Target sequence, a TIGR04076 family protein: MFPERYEVKITVVKRLFHKDLVEKYTENPSGWRPCQKFKEGQEFTVSKDTPWVMPKGFCGWAWADIQKIVWGMARGGPRLFVTCCTDGYRPVIFKLERISDQ

Starting minibinder, 80 residues: SKFTKKHREIFVIMLANNFEGHLFMSEEEAEAKAQEILDKAGSVDEFLDRAFKAFDENGHVFADEMKDMYYEDLRDYVNQ

A model of the two together, with the target as the first chain:
């Protein structure tokens, strides 16, 4: 028996860029840019019926990093969570919000 | 449990995204692999068993708690 499920909203809140790490550890630092897959303020909705399915237009790599948190929130976990993808050079920071049907 | 064409479409999408994200496969490779696994499966359990075996063989092991959530939620999805 499943309890009630919740829609989860993902908001892109920051695109970071660690210039010092890029300069130190990559062979072509001048070619690096902040993440090009997302725009700050961009939103995605994760369906409460299929919280294990990536929303259209999201990034598969970032989804792999955050999907367990999204899924747990959809099952009644925290109402708000801030997390990120695992790109150590140019992380993208996501705000996750559990959405009530009220 | 058996599943419909709609279930198959969603499962291919879900699995391909995981191949992309965890194994860094291209979109084309991930979709082809996901479709191959789905074509050999007649139930949610058989599908997930084959999927997790493919991840294990390629160096990505899902935590037991995550696997449990996949079995539970996909079984429920197909039985609605």
């Amino acid at each position: 028996m499943f309890p009630e499920r919740y829609e989860v909203k993902i908001t892109v809140v920051k695109r970071l860029f660690h210039k010092d790490l890029v300069e130190k550890y990559t062979e072509n630092p001048s070619g690096w840019r902040p993440c090009q897959k997302f725009k700050e303020g961009q939103e995605f909705t994760v369906s409460k019926d299929t919280p294990w399915v990536m929303p259209k237009g999201f990034c598969g790599w970032a989804w792999a990093d955050i999907q367990k948190i999204v899924w747990g929130m959809a099952r009644g976990g925290p109402r708000l969570f801030v997390t990120c993808c695992t790109d150590g050079y140019r992380p993208v920071i996501f705000k996750l919000e559990r959405i009530s049907d009220q | 449990s058996k599943f419909t064409k709609k279930h198959r479409e969603i499962f291919v999408i879900m699995l391909a995204n995981n191949f992309e994200g965890h194994l860094f496969m291209s979109e084309e490779e991930a979709e082809a692999k996901a479709q191959e696994i789905l074509d050999k499966a007649g139930s949610v359990d058989e599908f997930l068993d084959r999927a997790f075996k493919a991840f294990d063989e390629n160096g990505h092991v899902f935590a037991d708690e995550m696997k449990d959530m996949y079995y539970e939620d996909l079984r429920d999805y197909v039985n609605q």

The site combined a helical stretch of the target, including Trp61, Gln67, Lys68, Trp71 and Arg75, with loops carrying Phe2, Pro3, Arg5 and Asp49 through Met54. The binder faced it mainly with helices 1 and 4. All structures and binding effects described here were predicted by computation, and none was measured in a laboratory. Each design mutated the parent sequence, meaning the best binder up to that point.

Asp76Glu, in helix 4, scored level with the parent sequence and was not kept. Both side chains rested against target Phe2, and the longer glutamate also formed a salt bridge with target Arg5. The added charge pair brought no evident benefit.

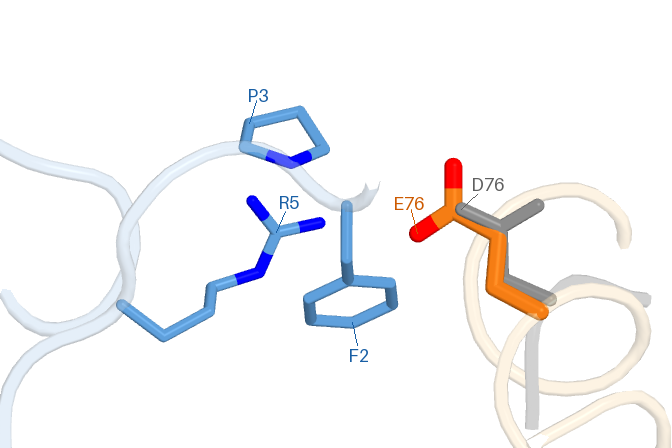
Asp76Glu beside target Phe2, Pro3 and Arg5, with the old side chain gray, the new one orange and target residues blue. These views use one predicted model apiece and draw its polar contacts as dashes; only those that persist from model to model count as bonds in the text.

Tyr77Glu, in helix 4, was predicted to destabilize the complex and was dropped. The tyrosine had lain against target Thr50 and Trp52, whereas the mutant could not be placed reliably. A carboxylate was probably a poor substitute for a ring on this surface.

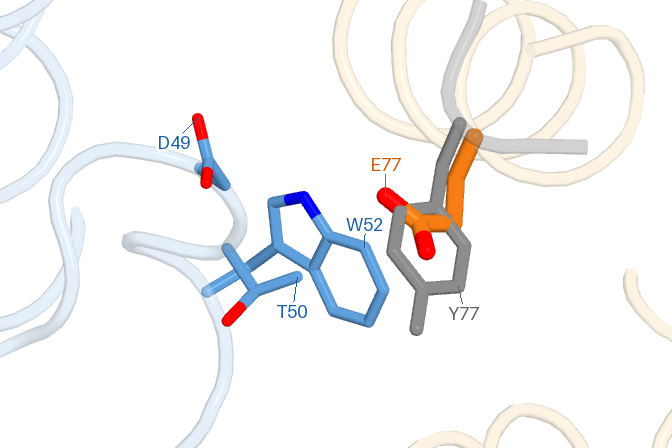
Tyr77Glu with target Asp49, Thr50 and Trp52.

Ile13Arg, in helix 1, left predicted affinity essentially unchanged and was not adopted. Isoleucine had only grazed target Val53, while arginine packed against it and hydrogen-bonded to the backbone of target Met54. Binder Met66 also gained contact with target Gln67. The contacts did not explain why no gain followed.

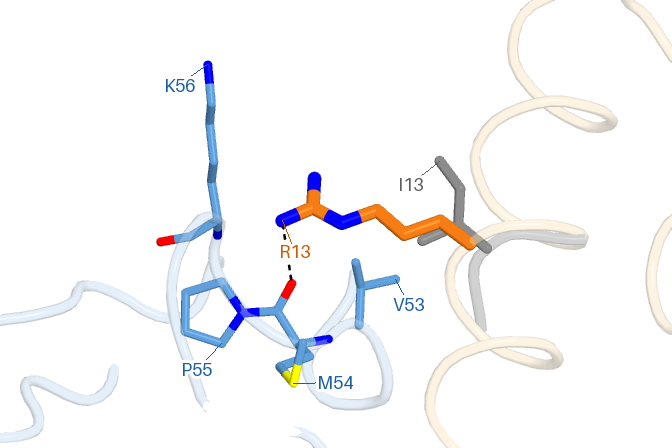
Ile13Arg with target Val53, Met54, Pro55 and Lys56.

With Asn18Gln, in helix 1, the design scored about the same as the parent sequence, which stayed in place. Asparagine's hydrogen bond to target Gln67 gave way to glancing contact with target Trp63 and Gln67, suggesting that this bond was dispensable.

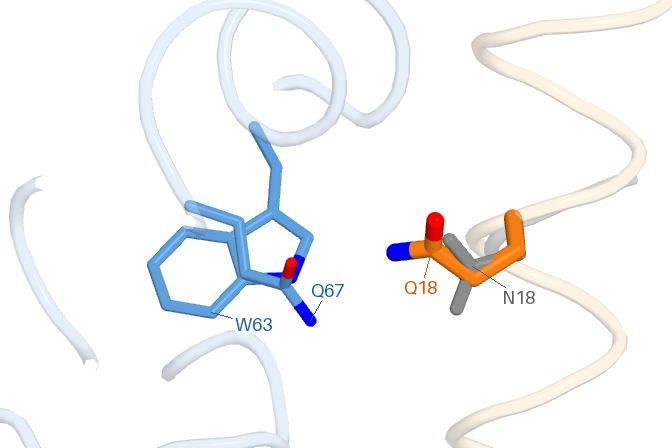
Asn18Gln with target Trp63 and Gln67.

Ile13Glu + Met69Trp increased predicted affinity, and both mutations entered the parent sequence. In helix 4, Met69 had touched only target Trp71, but tryptophan spread across Trp71, Gly72 and Arg75. Glu13 merely brushed target Val53 and Met54, and binder Ile10 gained packing against Val53. The broad indole ring seemed the likelier source of the gain, although neither mutation was tested alone.

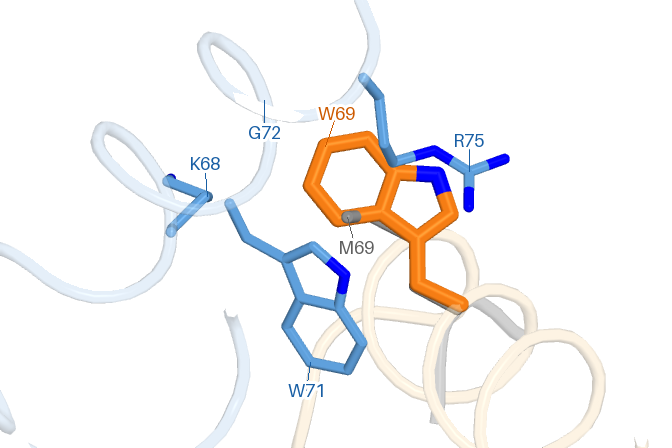
Met69Trp with target Lys68, Trp71, Gly72 and Arg75.

Met14Gln + Phe24Ile made no appreciable difference to predicted stability, and neither was retained. In helix 1, glutamine preserved methionine's contact with target Trp52, reached Val53 and hydrogen-bonded to the Met54 backbone. In the binder loop, isoleucine met target Trp61 as phenylalanine had, and binder Glu20 joined it there. However, binder Ile10 lost target Thr50, and binder Asn18 lost its bond to target Gln67, so gains and losses may have cancelled.

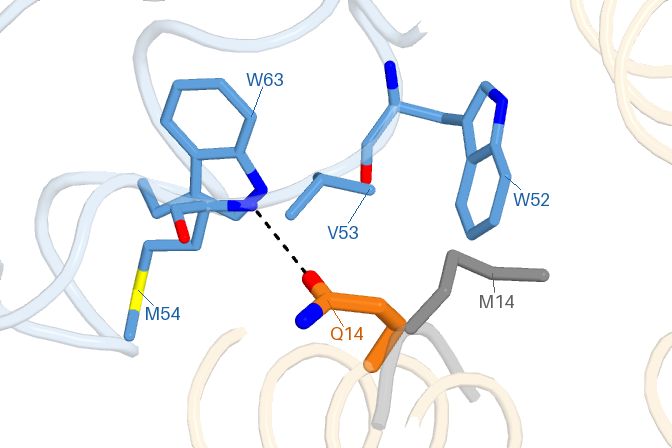
Met14Gln with target Trp52, Val53, Met54 and Trp63.

Asp73Asn, in helix 4, scored far below the parent sequence and was rejected. Aspartate had formed salt bridges with target Arg5 and Arg75 while packing against and hydrogen-bonding to target Trp71. The mutant had no dependable binding geometry. Because asparagine is nearly the same size but neutral, the lost charge was the probable cause.

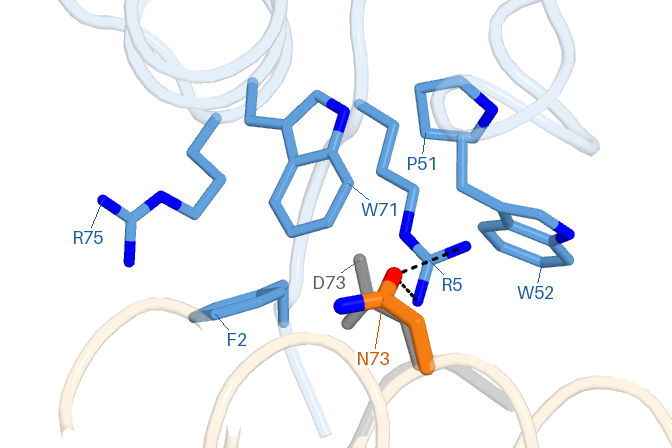
Asp73Asn with target Phe2, Arg5, Pro51, Trp52, Trp71 and Arg75.

Asp73Val sharply decreased predicted affinity and was also discarded. No trustworthy arrangement of the complex emerged. Valine could supply neither the salt bridges nor the hydrogen bond, and its nonpolar surface apparently did not compensate, even beside target Trp71.

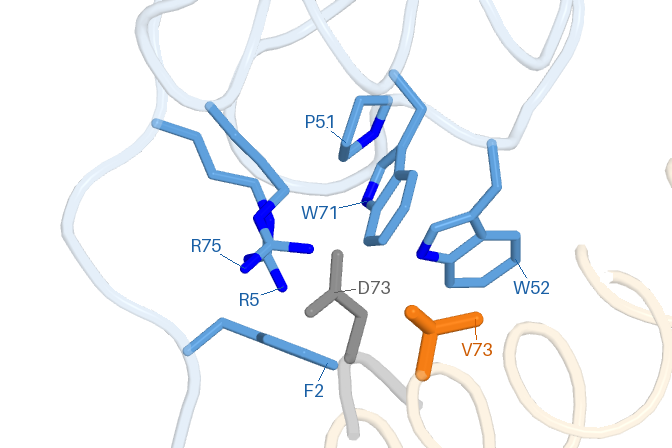
Asp73Val with target Phe2, Arg5, Pro51, Trp52, Trp71 and Arg75.

Tyr70Phe, in helix 4, was predicted to stabilize the complex and was carried forward. Removing the hydroxyl eliminated a hydrogen bond to target Gln67, while the ring stayed against target Trp71. A polar group must shed water to enter an interface, and this bond may not have repaid that cost.

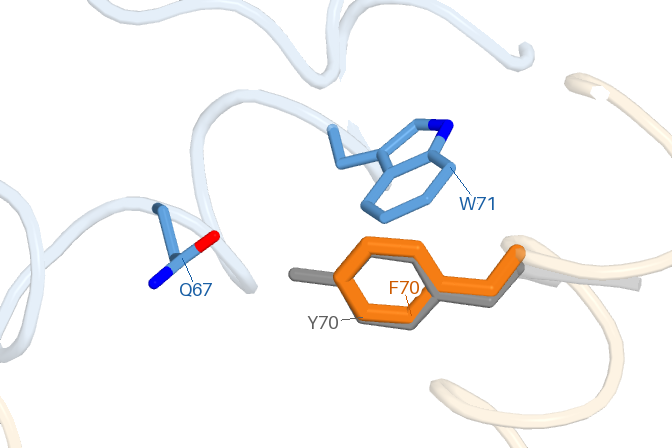
Tyr70Phe with target Gln67 and Trp71.

Asp76Ile scored above the parent sequence and was incorporated. Aspartate had contacted target Phe2, whereas isoleucine covered both Phe2 and Pro3, and binder Gln80 also settled against Phe2. Together with the neutral glutamate result, this suggested that position 76 benefited more from nonpolar packing than from charge pairing.

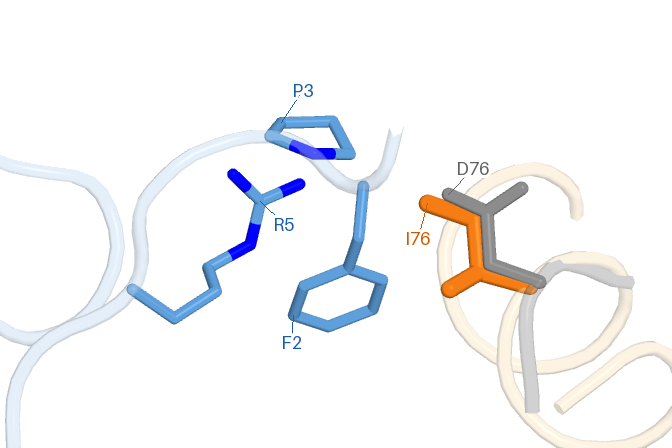
Asp76Ile with target Phe2, Pro3 and Arg5.

Asn17Asp + Leu74Arg was predicted to destabilize the complex severely, and the pair was dropped. Asn17 in helix 1 had rested on target Met54, and Leu74 in helix 4 on target Trp52. The double mutant could not be positioned with confidence. Each mutation put a charge at a nonpolar contact, so either or both could have been responsible.

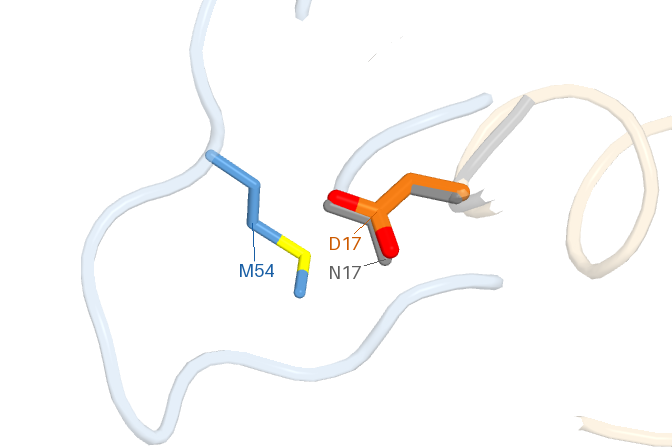
Asn17Asp, overlaid on the earlier design's pose, with target Met54.

Predicted affinity fell steeply with Asn17Phe, which was not kept. Asparagine had fitted against target Met54, but the mutant's placement was uncertain. Phenylalanine ordinarily suits a methionine neighbor, so the ring may simply have been too large for the space.

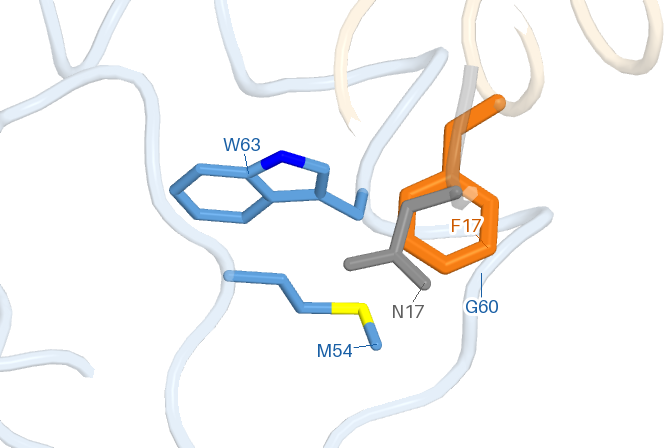
Asn17Phe with target Met54, Gly60 and Trp63.

Ala63Ser, in the loop before helix 4, increased predicted affinity and joined the parent sequence. Alanine had scarcely reached target Lys68, while serine hydrogen-bonded to it. The hydroxyl probably helped by giving the lysine a polar partner with little added bulk.

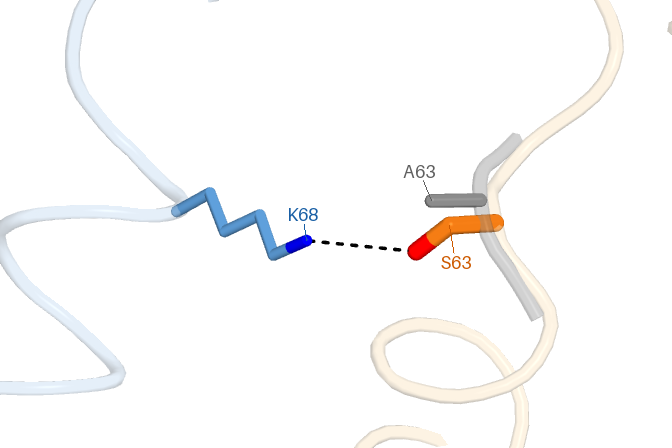
Ala63Ser with target Lys68.

Leu74Gly scored far below the parent sequence and was set aside. Leucine had packed against target Trp52, but glycine made no persistent contact. Binder Ile10 also lost target Thr50 and Val53, and binder Ser63 lost its bond to target Lys68. Glycine may have both left a gap and loosened helix 4, disturbing distant parts of the interface.

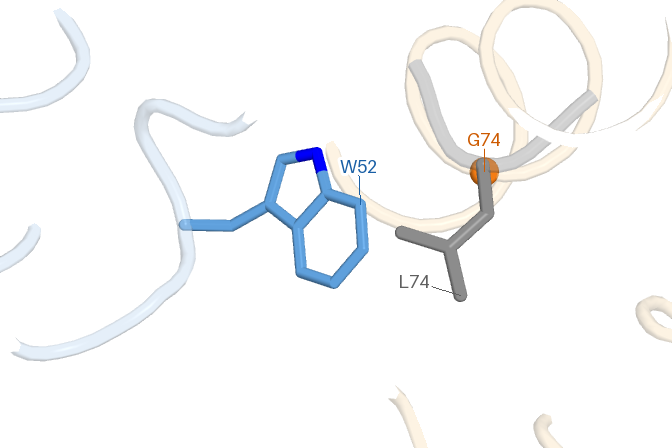
Leu74Gly with target Trp52.

Asn18Tyr caused a large decrease in predicted affinity and was rejected. Asparagine had hydrogen-bonded to target Gln67, and the tyrosine design yielded no reliable complex. Since glutamine had earlier given up that bond without penalty, crowding by the ring was the more plausible explanation.

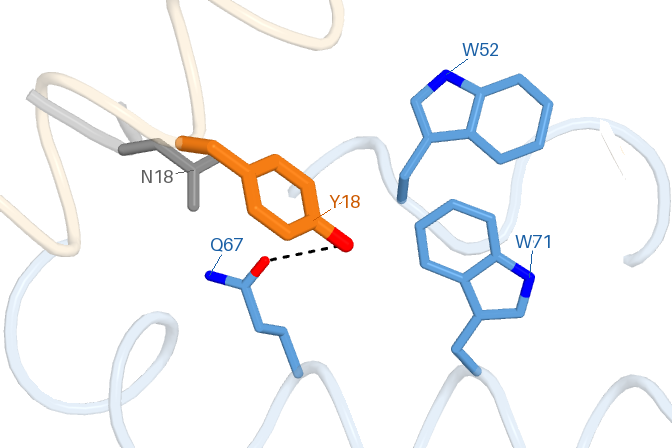
Asn18Tyr with target Trp52, Gln67 and Trp71.

Trp69Ile was predicted to destabilize the complex greatly, so tryptophan stayed. In the parent sequence it spanned target Lys68, Trp71, Gly72 and Arg75, of which isoleucine reached only Trp71. Binder Ser63 lost its bond to Lys68, and binder Glu72 its salt bridge to target Arg5. This supported the value of a broad ring at position 69, though isoleucine's branched shape may also have fitted poorly.

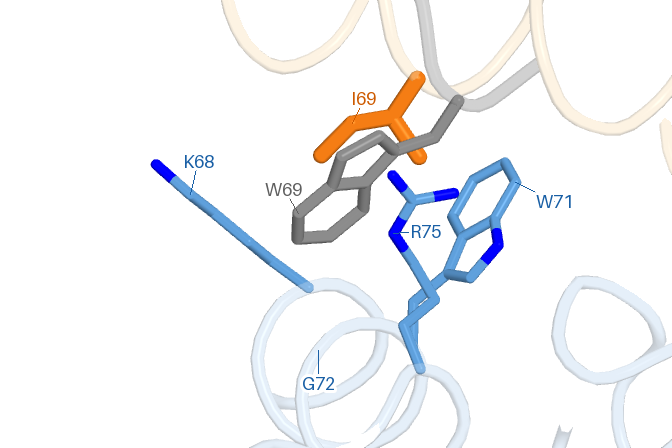
Trp69Ile with target Lys68, Trp71, Gly72 and Arg75.

His22Ile, in helix 1, scored on a par with the parent sequence and was not adopted. Histidine had packed against target Ala64 and hydrogen-bonded to Gln67, while isoleucine only skimmed them. Those interactions apparently contributed little on balance.

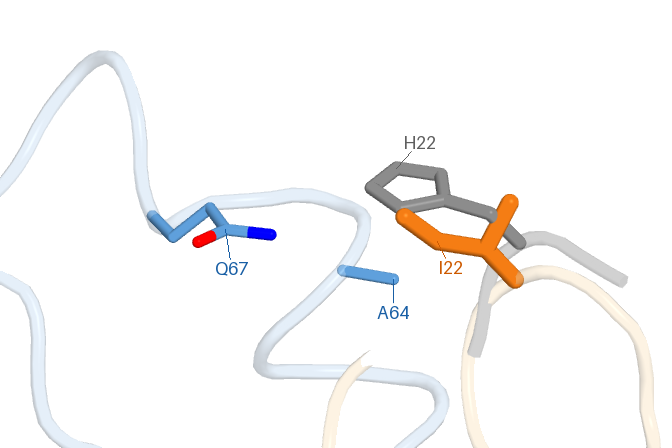
His22Ile with target Ala64 and Gln67.

Glu72Gln, in helix 4, decreased predicted affinity and was dropped. Glutamate's salt bridges to target Arg5 and Arg75 were replaced by a hydrogen bond to Arg75. As at position 73, a neutral amide seemed a poorer partner for the arginines, although the penalty here was smaller.

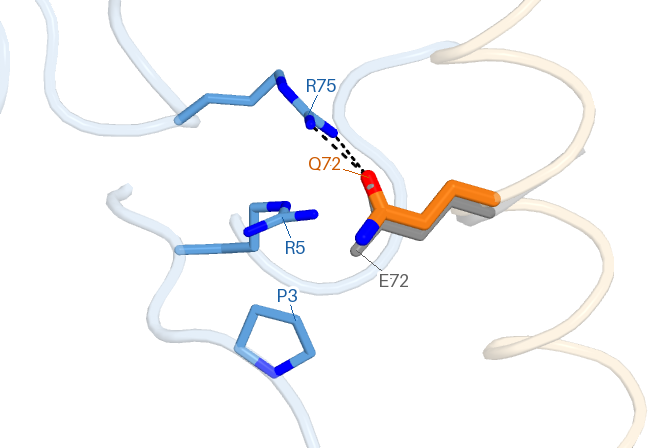
Glu72Gln with target Pro3, Arg5 and Arg75.

The best design carried Ile13Glu + Ala63Ser + Met69Trp + Tyr70Phe + Asp76Ile. It scored far above the starting binder, and its interface was predicted with confidence.

Final sequence: SKFTKKHREIFVEMLANNFEGHLFMSEEEAEAKAQEILDKAGSVDEFLDRAFKAFDENGHVFSDEMKDWFYEDLRIYVNQ

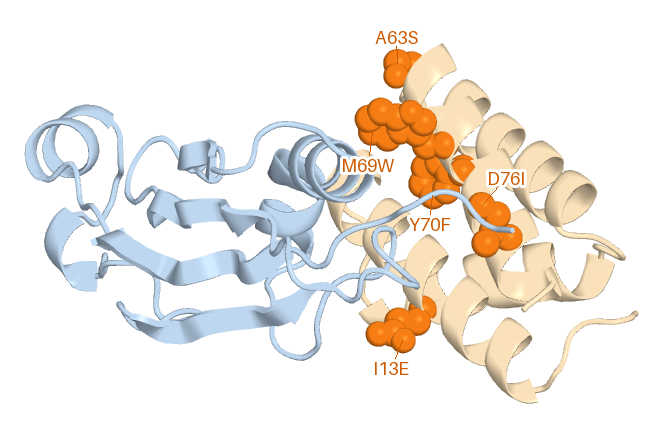
The final complex, with the target pale blue, the binder pale orange and side chains that differ from the start as orange spheres.

The predictions favored a binder that met target Arg5 and Arg75 with negative charge, above all through Asp73 and secondarily through Glu72. Around these acids they favored nonpolar packing from helix 4: a broad tryptophan at 69 and phenylalanine at 70 against target Trp71, leucine at 74 and tyrosine at 77 against target Trp52, and isoleucine at 76 against target Phe2 and Pro3. Binder Ile10, Phe11 and Met14 covered Trp52 from helix 1, though none was varied alone. A small hydroxyl at binder position 63 suited target Lys68.

The predictions argued against neutralizing binder position 72 or 73, giving up the large packing surfaces at 69, 74 or 77, and placing aromatic rings at 17 or 18, where the compact asparagines fitted. Designs with extra polar contacts from positions 13, 14 or 76 showed no net benefit, and individual hydrogen bonds to target Gln67 could be lost without a decrease in predicted affinity.